The starting design was a 76-residue minibinder that laid two helices against dihydroneopterin aldolase from Oceanospirillales. Every structure and binding outcome described here was predicted by computation, and none was measured.

Target sequence: MTPGHDSRDRIVIRNLQVPTLIGVYDFEREALQTLRMDLTLYTDIRAAGRSDDLADTLNYAAIAEAVVAFGAEARYELLEAFAEALCAELLVRFTADRLDMVLYKDGCIPGARGAELHLTRHRGGQADDRTEN

Starting binder sequence: QPFFSEDELKFTQYTAQLRESAHIFSSLVAAGDDGDVGRRLKRLRAKQIAIYGKKLQEFMSEEDVLRLIEAFLAEQ

Predicted structure:
Amino acid sequence: MTPGHDSRDRIVIRNLQVPTLIGVYDFEREALQTLRMDLTLYTDIRAAGRSDDLADTLNYAAIAEAVVAFGAEARYELLEAFAEALCAELLVRFTADRLDMVLYKDGCIPGARGAELHLTRHRGGQADDRTEN
Amino acid sequence: QPFFSEDELKFTQYTAQLRESAHIFSSLVAAGDDGDVGRRLKRLRAKQIAIYGKKLQEFMSEEDVLRLIEAFLAEQ
């Protein structure tokens, strides 16, 4: 990390729509549901800001494509499992230092808009001893 | 005893998925993207509308489902 960098630099992708197989009920396993997602990827933007070169920034179009492709192949039951696997894949494939994700599962609770899951994950994940495997 | 019946869970989910797919479809049509990507996205959402419309027939007539789809498409 270069001295003087503002660690709050980030790229935000809002309201990304991700069809996926999700849920524990048999009727949920019969067709894809669309999850909505907000992603925040923390990354130093200074190089891209100086160069005006796409090669020097996070490619948010490629990230969005990766998320949708992940959802199309995923078959998780729990939002938590979907989110953990997706965050791990994104942090391996892209150069973000930290990822914030909000997932929205609309229509899963009668009388409510739905449920939402918020999580934050860092590159290299500091789950003590768990990084050895 | 479950707090919500399976029928209540199904109805709520199928309705929400139909609405979401119809809204996305309407937005894609309004954007006017006739390229390959735009056509594929519209086809995907049309398929989702058909799937969840069929599932809602467990609870209402086909005629009522079609009226509901038209209403959601008009909501944008």

Helix 1 and the loop before it supplied most of the interface. The binder's Phe4, Leu9 and Thr12 gathered around target Pro110, several side chains surrounded target Phe27, and Gln13 and Gln17 hydrogen-bonded to the target strand carrying Gln33 and Thr34. Farther along, Glu20 lay against target Arg36, near target Asp106. From helix 2, Gln48 and Tyr52 bonded to the backbone of target Leu32, and Lys55 formed a salt bridge with target Glu30. Residues belong to the binder unless marked as the target's, and the parent means the best design at the time.

## Mutant 1

Predicted binding dropped with glutamine 13 to tyrosine and arginine 45 to tryptophan. Both rings found target surface to rest on, but hydrogen bonds to target Glu28 and Thr34 disappeared. The added packing may not have repaid those polar losses.

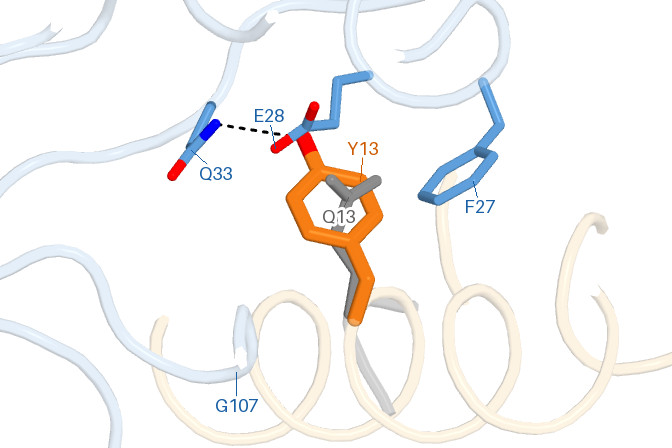
Glutamine 13 to tyrosine, with the old side chain in gray, the new in orange, and target Phe27, Glu28, Gln33 and Gly107 in blue. Throughout, dashed lines are the polar contacts of just the one model drawn; only those that persist from model to model count as bonds in the text.

## Mutant 2

The prediction placed phenylalanine 4 to methionine with isoleucine 24 to serine below the parent. Met4 reached target Pro110 but no longer Ile109, suggesting poorer cover of that hydrophobic loop. Ser24 traded packing for a hydrogen bond to target Gln17, and Arg45 lost its bond to target Thr34.

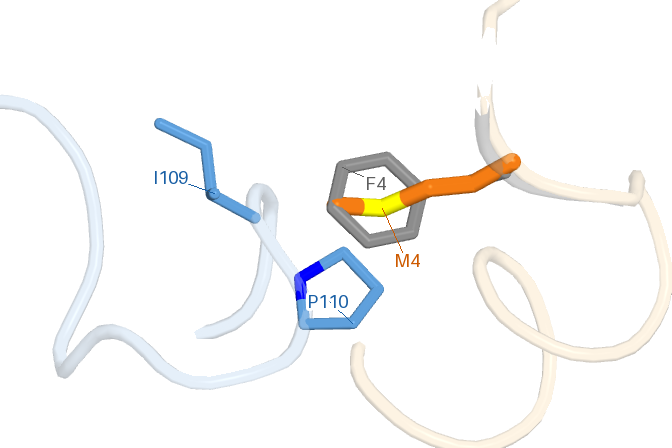
Phenylalanine 4 to methionine, beside target Ile109 and Pro110.

## Mutant 3

When phenylalanine 4 to leucine, isoleucine 24 to serine and tyrosine 52 to tryptophan went in, predicted affinity fell. Leu4 missed target Ile109, and Ser24 only grazed target Gln17. Trp52 lay against target Ala31 and Gln33, but both hydrogen bonds to the target Leu32 backbone were gone.

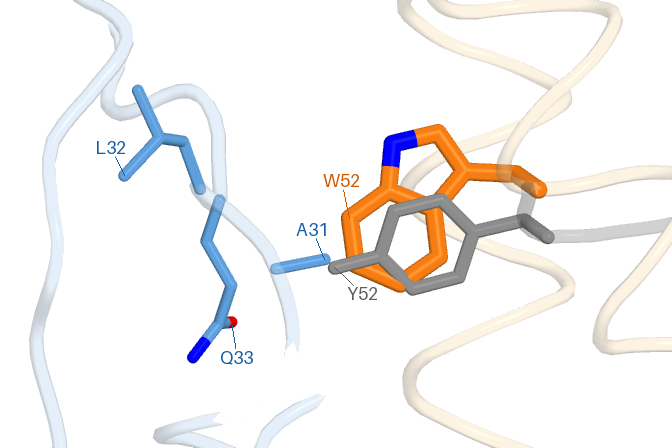
Tyrosine 52 to tryptophan, with target Ala31, Leu32 and Gln33.

## Mutant 4

With glutamate 8 to leucine, lysine 10 to tyrosine and isoleucine 51 to leucine installed, the binder was predicted to be far inferior. In the parent, Lys10 had rested on target Phe27, while the other two hardly met the target. The mutant could not be placed reliably, so no new contacts explained the loss.

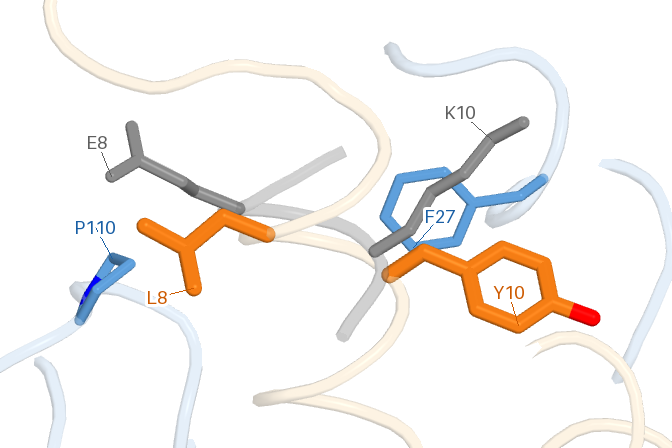
Lysine 10 to tyrosine and glutamate 8 to leucine, near target Phe27 and Pro110.

## Mutant 5

Modelled binding dropped sharply given glutamate 8 to aspartate and glutamine 48 to leucine. No dependable complex emerged. A leucine side chain cannot make the hydrogen bond that Gln48 had offered target Leu32, a plausible cost that could not be separated from the change at position 8.

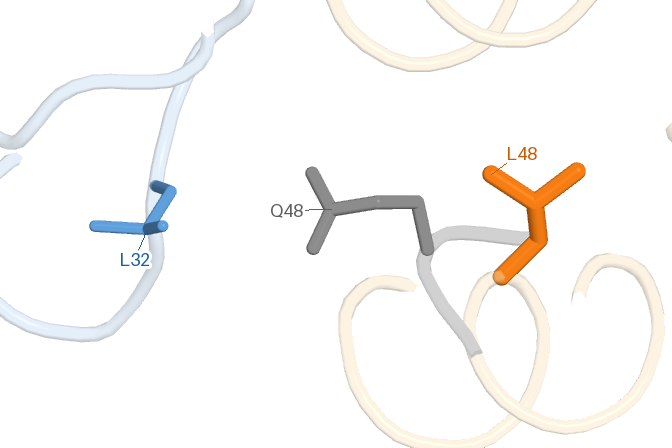
Glutamine 48 to leucine, overlaid on the parent's pose beside target Leu32.

## Mutant 6

Computation ranked phenylalanine 4 to leucine, threonine 12 to phenylalanine and glutamine 48 to leucine far below the parent. The pose was again uncertain. Thr12 had fitted against target Gly107 and Pro110, where a ring might have been too bulky, although the other two mutations had also appeared in earlier setbacks.

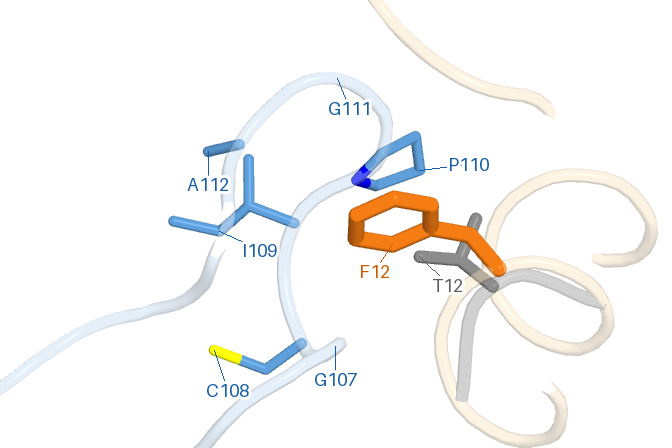
Threonine 12 to phenylalanine, overlaid on the parent's pose along the target stretch from Gly107 to Ala112.

## Mutant 7

On introducing glutamine 13 to methionine and tyrosine 52 to tryptophan, expected affinity held about level. Met13 gave up side-chain hydrogen bonds but lay against target Phe27, Glu28 and Gln33 and kept its backbone bond to target Gly107. Trp52 met target Ala31 and Gln33, while Gln48 switched its bond to target Thr34. Packing may have balanced the lost bonds, and the parent was retained.

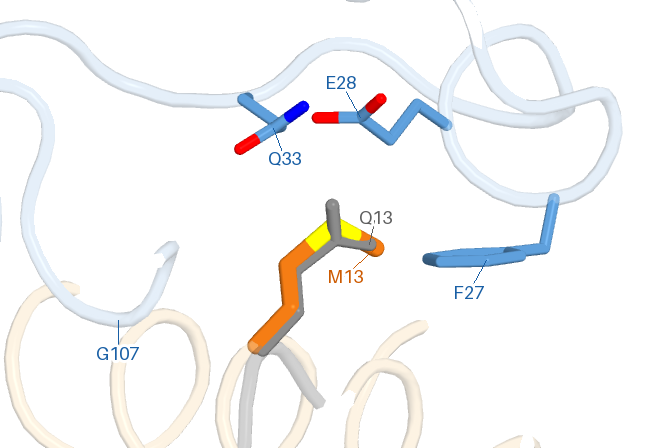
Glutamine 13 to methionine, among target Phe27, Glu28, Gln33 and Gly107.

## Mutant 8

Carrying leucine 9 to tyrosine, lysine 10 to arginine and glutamine 48 to glutamate, the design was modelled as a much poorer binder. Arg10 still met target Phe27, but Tyr9 lost target Tyr25 and Phe4 lost target Ile109. Glu48 made no bond to target Leu32, probably because a carboxylate lacks the amide's hydrogen donor.

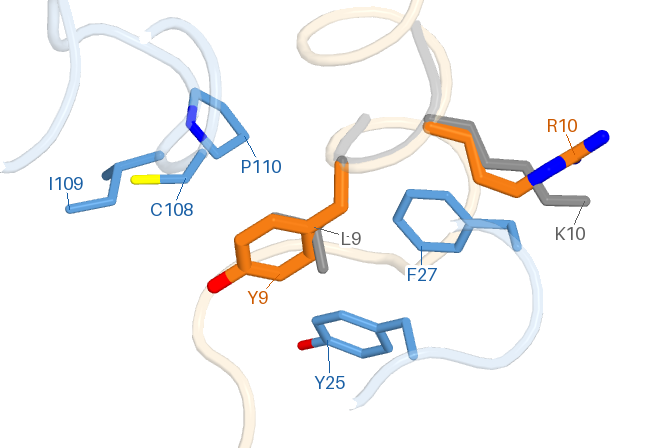
Leucine 9 to tyrosine and lysine 10 to arginine, with target Tyr25, Phe27, Ile109 and Pro110.

## Mutant 9

Predicted binding rose with glutamate 20 to leucine, isoleucine 24 to threonine and leucine 44 to glutamate. Leu20 spread across target Gln17, Thr34 and Arg36 and removed a negative charge from beside target Asp106, which Ala16 now touched. Thr24 both packed against target Gln17 and hydrogen-bonded to it. Glu44 made no lasting contact, and Arg45 lost its bond to target Thr34. Relief of charge repulsion was a likely contributor, though it was not isolated. All three mutations passed into the new parent.

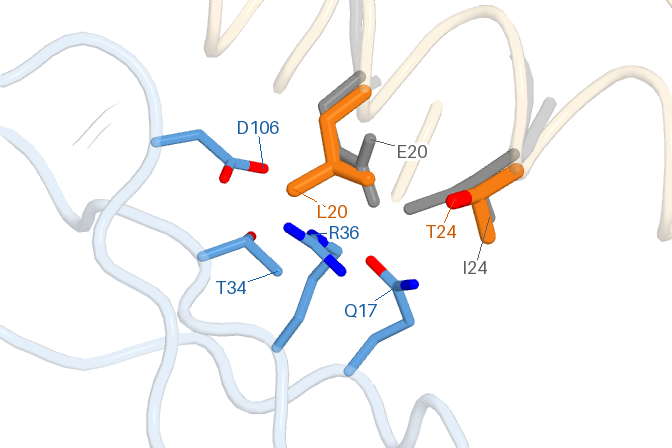
Glutamate 20 to leucine and isoleucine 24 to threonine, facing target Gln17, Thr34, Arg36 and Asp106.

## Mutant 10

The prediction put glutamate 6 to phenylalanine, glutamine 13 to lysine and glutamine 17 to glutamate about level with the parent. Phe6 touched target Tyr25 instead of Phe27. Lys13 and Glu17 preserved the main contacts and added hydrogen bonds to the target Asp106 backbone and target Thr34, respectively. These brought no evident net gain, and the mutations were not kept.

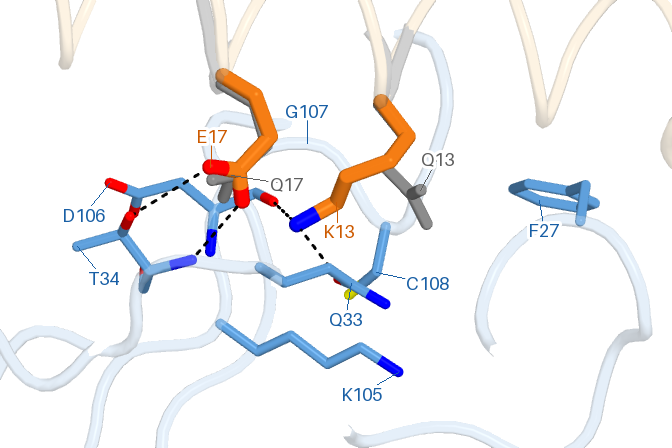
Glutamine 13 to lysine and glutamine 17 to glutamate, with target Phe27, Gln33, Thr34, Asp106 and Gly107.

## Mutant 11

When phenylalanine 4 to tyrosine, leucine 20 to glutamate and arginine 45 to histidine were introduced, computed affinity fell. Tyr4 kept both target Ile109 and Pro110, and His45 rested on target Pro19. Glu20 returned an acid to the vicinity of target Asp106, supporting the idea that repulsion there was costly.

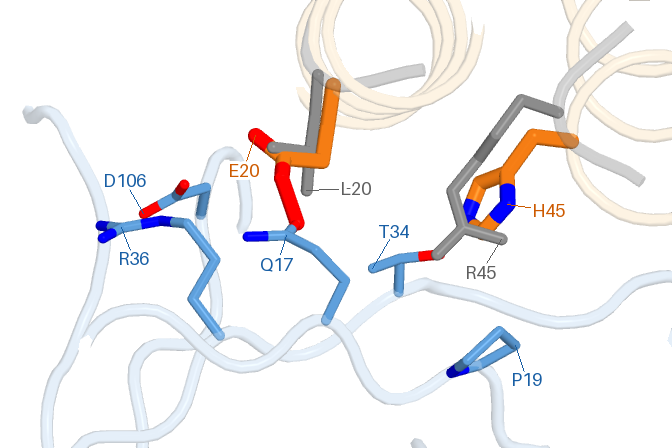
Leucine 20 to glutamate and arginine 45 to histidine, near target Pro19, Thr34, Arg36 and Asp106.

## Mutant 12

With phenylalanine 4 to leucine, arginine 45 to lysine and lysine 55 to alanine in place, a far weaker binder was predicted. Lys45 gained a hydrogen bond to target Gln17, but the salt bridge to target Glu30, the contact with target Ile109 and Gln48's bond to target Leu32 all vanished. Those losses may have added up.

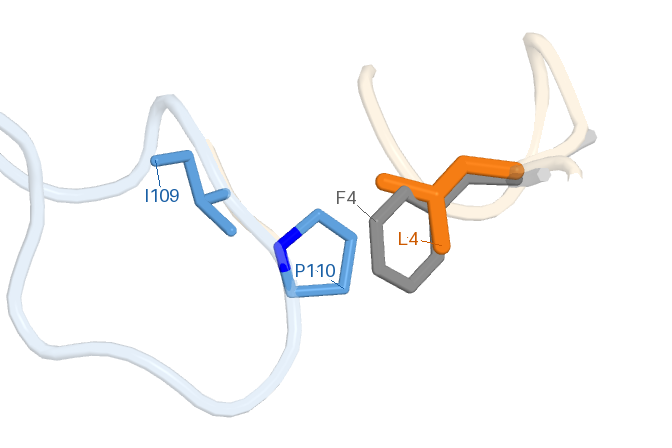
Phenylalanine 4 to leucine, beside target Ile109 and Pro110.

## Mutant 13

Expected binding declined given phenylalanine 4 to leucine, glutamine 13 to serine and alanine 16 to glutamate. Leu4 again missed target Ile109, the short Ser13 retained only its backbone bond to target Gly107, and Glu16 brought a like charge up against target Asp106. Any of these could have hurt.

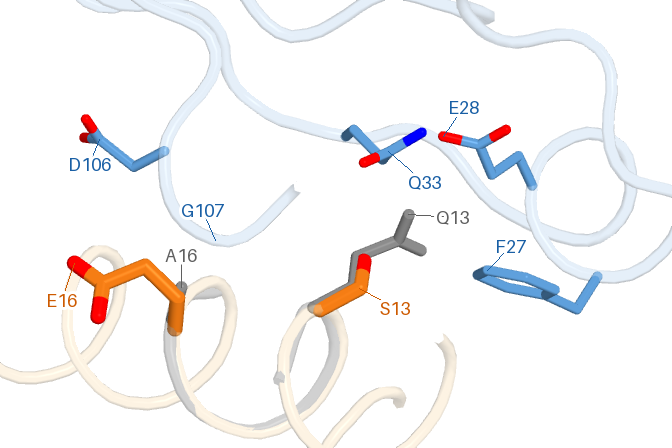
Glutamine 13 to serine and alanine 16 to glutamate, with target Phe27, Gln33, Asp106 and Gly107.

## Mutant 14

Modelling ranked glutamine 17 to asparagine with tyrosine 52 to phenylalanine below the parent. Asn17 kept its hold on target Gln33 and Thr34, whereas Phe52, lacking the hydroxyl, lost the bond to target Leu32 and scarcely reached the surface. Unlike tryptophan in mutant 7, it offered little packing in exchange, which may explain the difference.

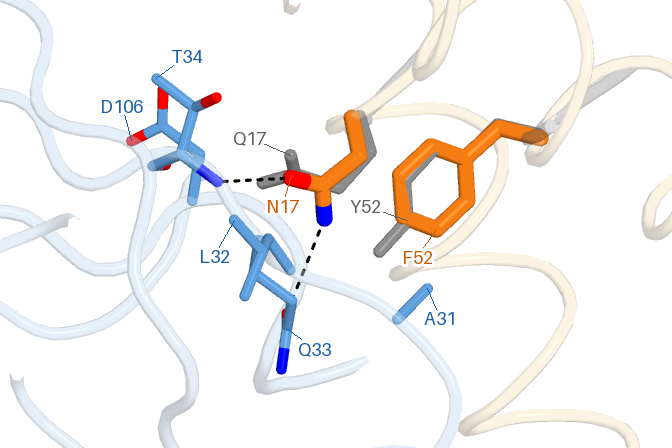
Glutamine 17 to asparagine and tyrosine 52 to phenylalanine, along target Ala31, Leu32, Gln33 and Thr34.

## Mutant 15

Once alanine 16 to valine, glutamine 17 to asparagine and lysine 55 to glutamate went in, predicted affinity fell steeply. Val16 added contact with target Gly107, but Gln13 lost its backbone bond to that residue, perhaps through crowding. The charge reversal at position 55 also abolished the salt bridge with target Glu30.

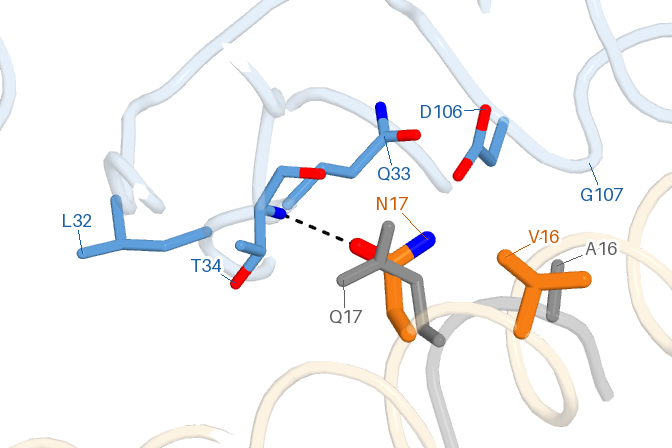
Glutamine 17 to asparagine and alanine 16 to valine, near target Gln33, Thr34, Asp106 and Gly107.

## Mutant 16

With glutamine 13 to tyrosine, leucine 20 to glutamine and threonine 24 to isoleucine installed, the binder was computed to be far inferior. Tyr13 lacked the backbone bond to target Gly107, and Ile24 lost the hydrogen bond to target Gln17. Gln20 bonded to the target Thr34 backbone while the binder's Gln17 let go of that strand, suggesting that the two amides competed.

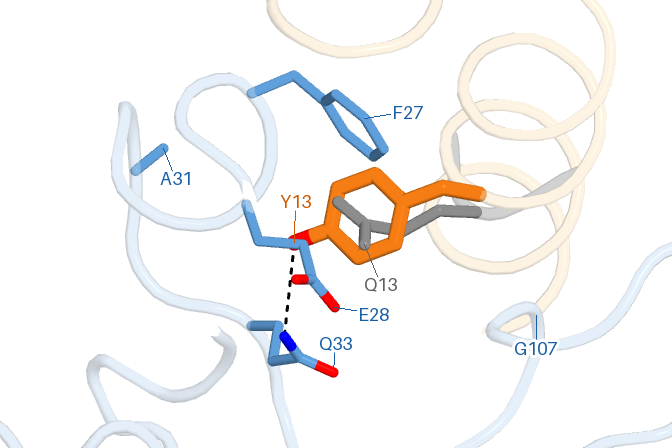
Glutamine 13 to tyrosine, among target Phe27, Glu28, Ala31, Gln33 and Gly107.

## Mutant 17

Predicted binding dropped heavily with glutamate 8 to phenylalanine and glutamine 48 to isoleucine. There was no trustworthy pose to inspect. Every replacement of Gln48 had accompanied a large loss, consistent with a need for its amide. The same pattern held for Glu8, however, and its glancing contact with target Pro110 did not explain it.

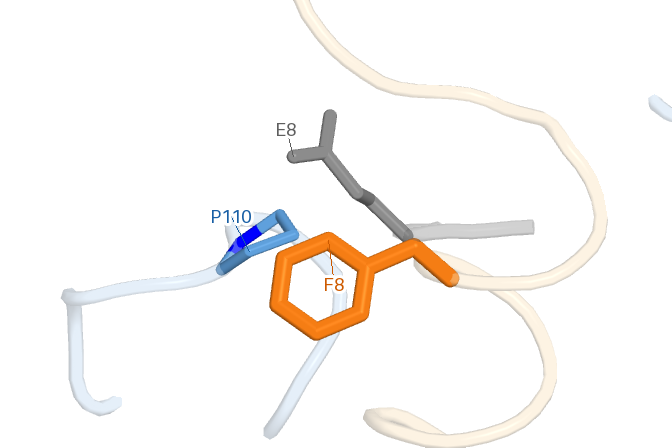
Glutamate 8 to phenylalanine, near target Pro110.

## Mutant 18

Computation placed threonine 12 to alanine with tyrosine 14 to glutamine far below the parent. Thr12 had met target Gly107 and Pro110, and Tyr14 had met target Phe27. Smaller side chains may have weakened this packing, but the mutant's placement was too uncertain to tell.

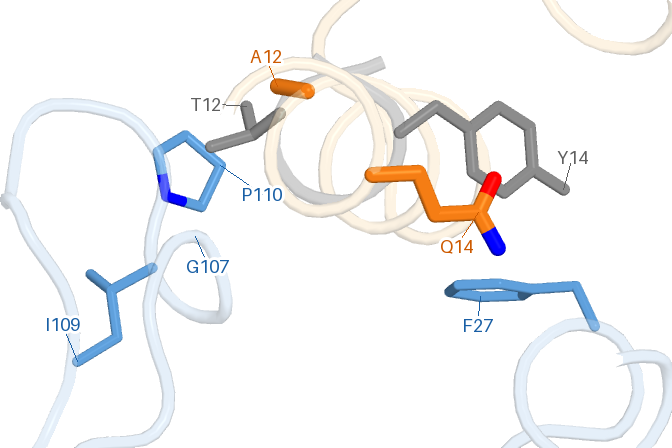
Threonine 12 to alanine and tyrosine 14 to glutamine, overlaid on the parent's pose with target Phe27, Gly107, Ile109 and Pro110.

## Mutant 19

When valine 37 to leucine and arginine 45 to methionine were put in, predicted affinity rose. Val37 had made no stable contact, whereas the longer Leu37 reached Ala64, Glu65 and Val68 on a target helix. Met45 only brushed the surface, but Leu41 settled onto target Pro19 and Gln48 bonded to target Thr34. The wider hydrophobic contact apparently outweighed Tyr14 leaving target Phe27 and Leu20 leaving target Gln17. Both mutations were kept, and their separate effects remained unknown.

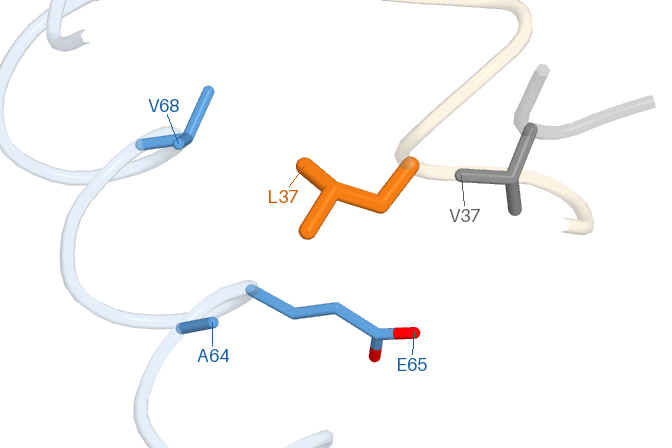
Valine 37 to leucine, with the old binder overlaid on the new pose beside target Ala64, Glu65 and Val68.

## What the predictions favored

Mutant 19 was the best design overall, with a confidently modelled interface and far better predicted binding than the start. It carried Leu20, Thr24 and Glu44 from mutant 9, together with Leu37 and Met45. In this complex Glu44 also rested against target Pro19.

Final binder sequence: QPFFSEDELKFTQYTAQLRLSAHTFSSLVAAGDDGDLGRRLKREMAKQIAIYGKKLQEFMSEEDVLRLIEAFLAEQ

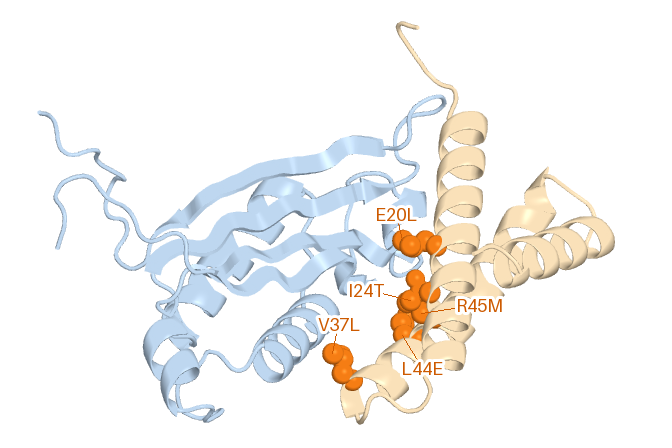
The final complex, with the target in pale blue, the binder in pale orange and the side chains changed from the start as orange spheres.

Because mutations always came in groups, the preferences at single positions remained inferences. Around helix 1, the predictions favored an aromatic ring at position 4 spanning target Ile109 and Pro110, with Leu9 and Thr12 alongside. Position 13 suited a long, flexible side chain that reached target Phe27 and Gln33 while preserving the backbone bond to target Gly107. Beyond it, they favored a small Ala16, glutamine or glutamate at 17 bonding to target Thr34, a nonpolar Leu20, and Thr24 to pack and bond with target Gln17.

On helix 2, they favored leucines at 37 and 41 covering target Val68 and Pro19, an amide at 48, and a positive Lys55 opposite target Glu30. Tyr52 supplied a bond to the target backbone, though tryptophan was tolerated in one combination. The changes to avoid were acids at 16 or 20 near target Asp106, nonaromatic residues at 4, tyrosine or serine at 13, and replacement of Glu8, Thr12, Gln48 or Lys55.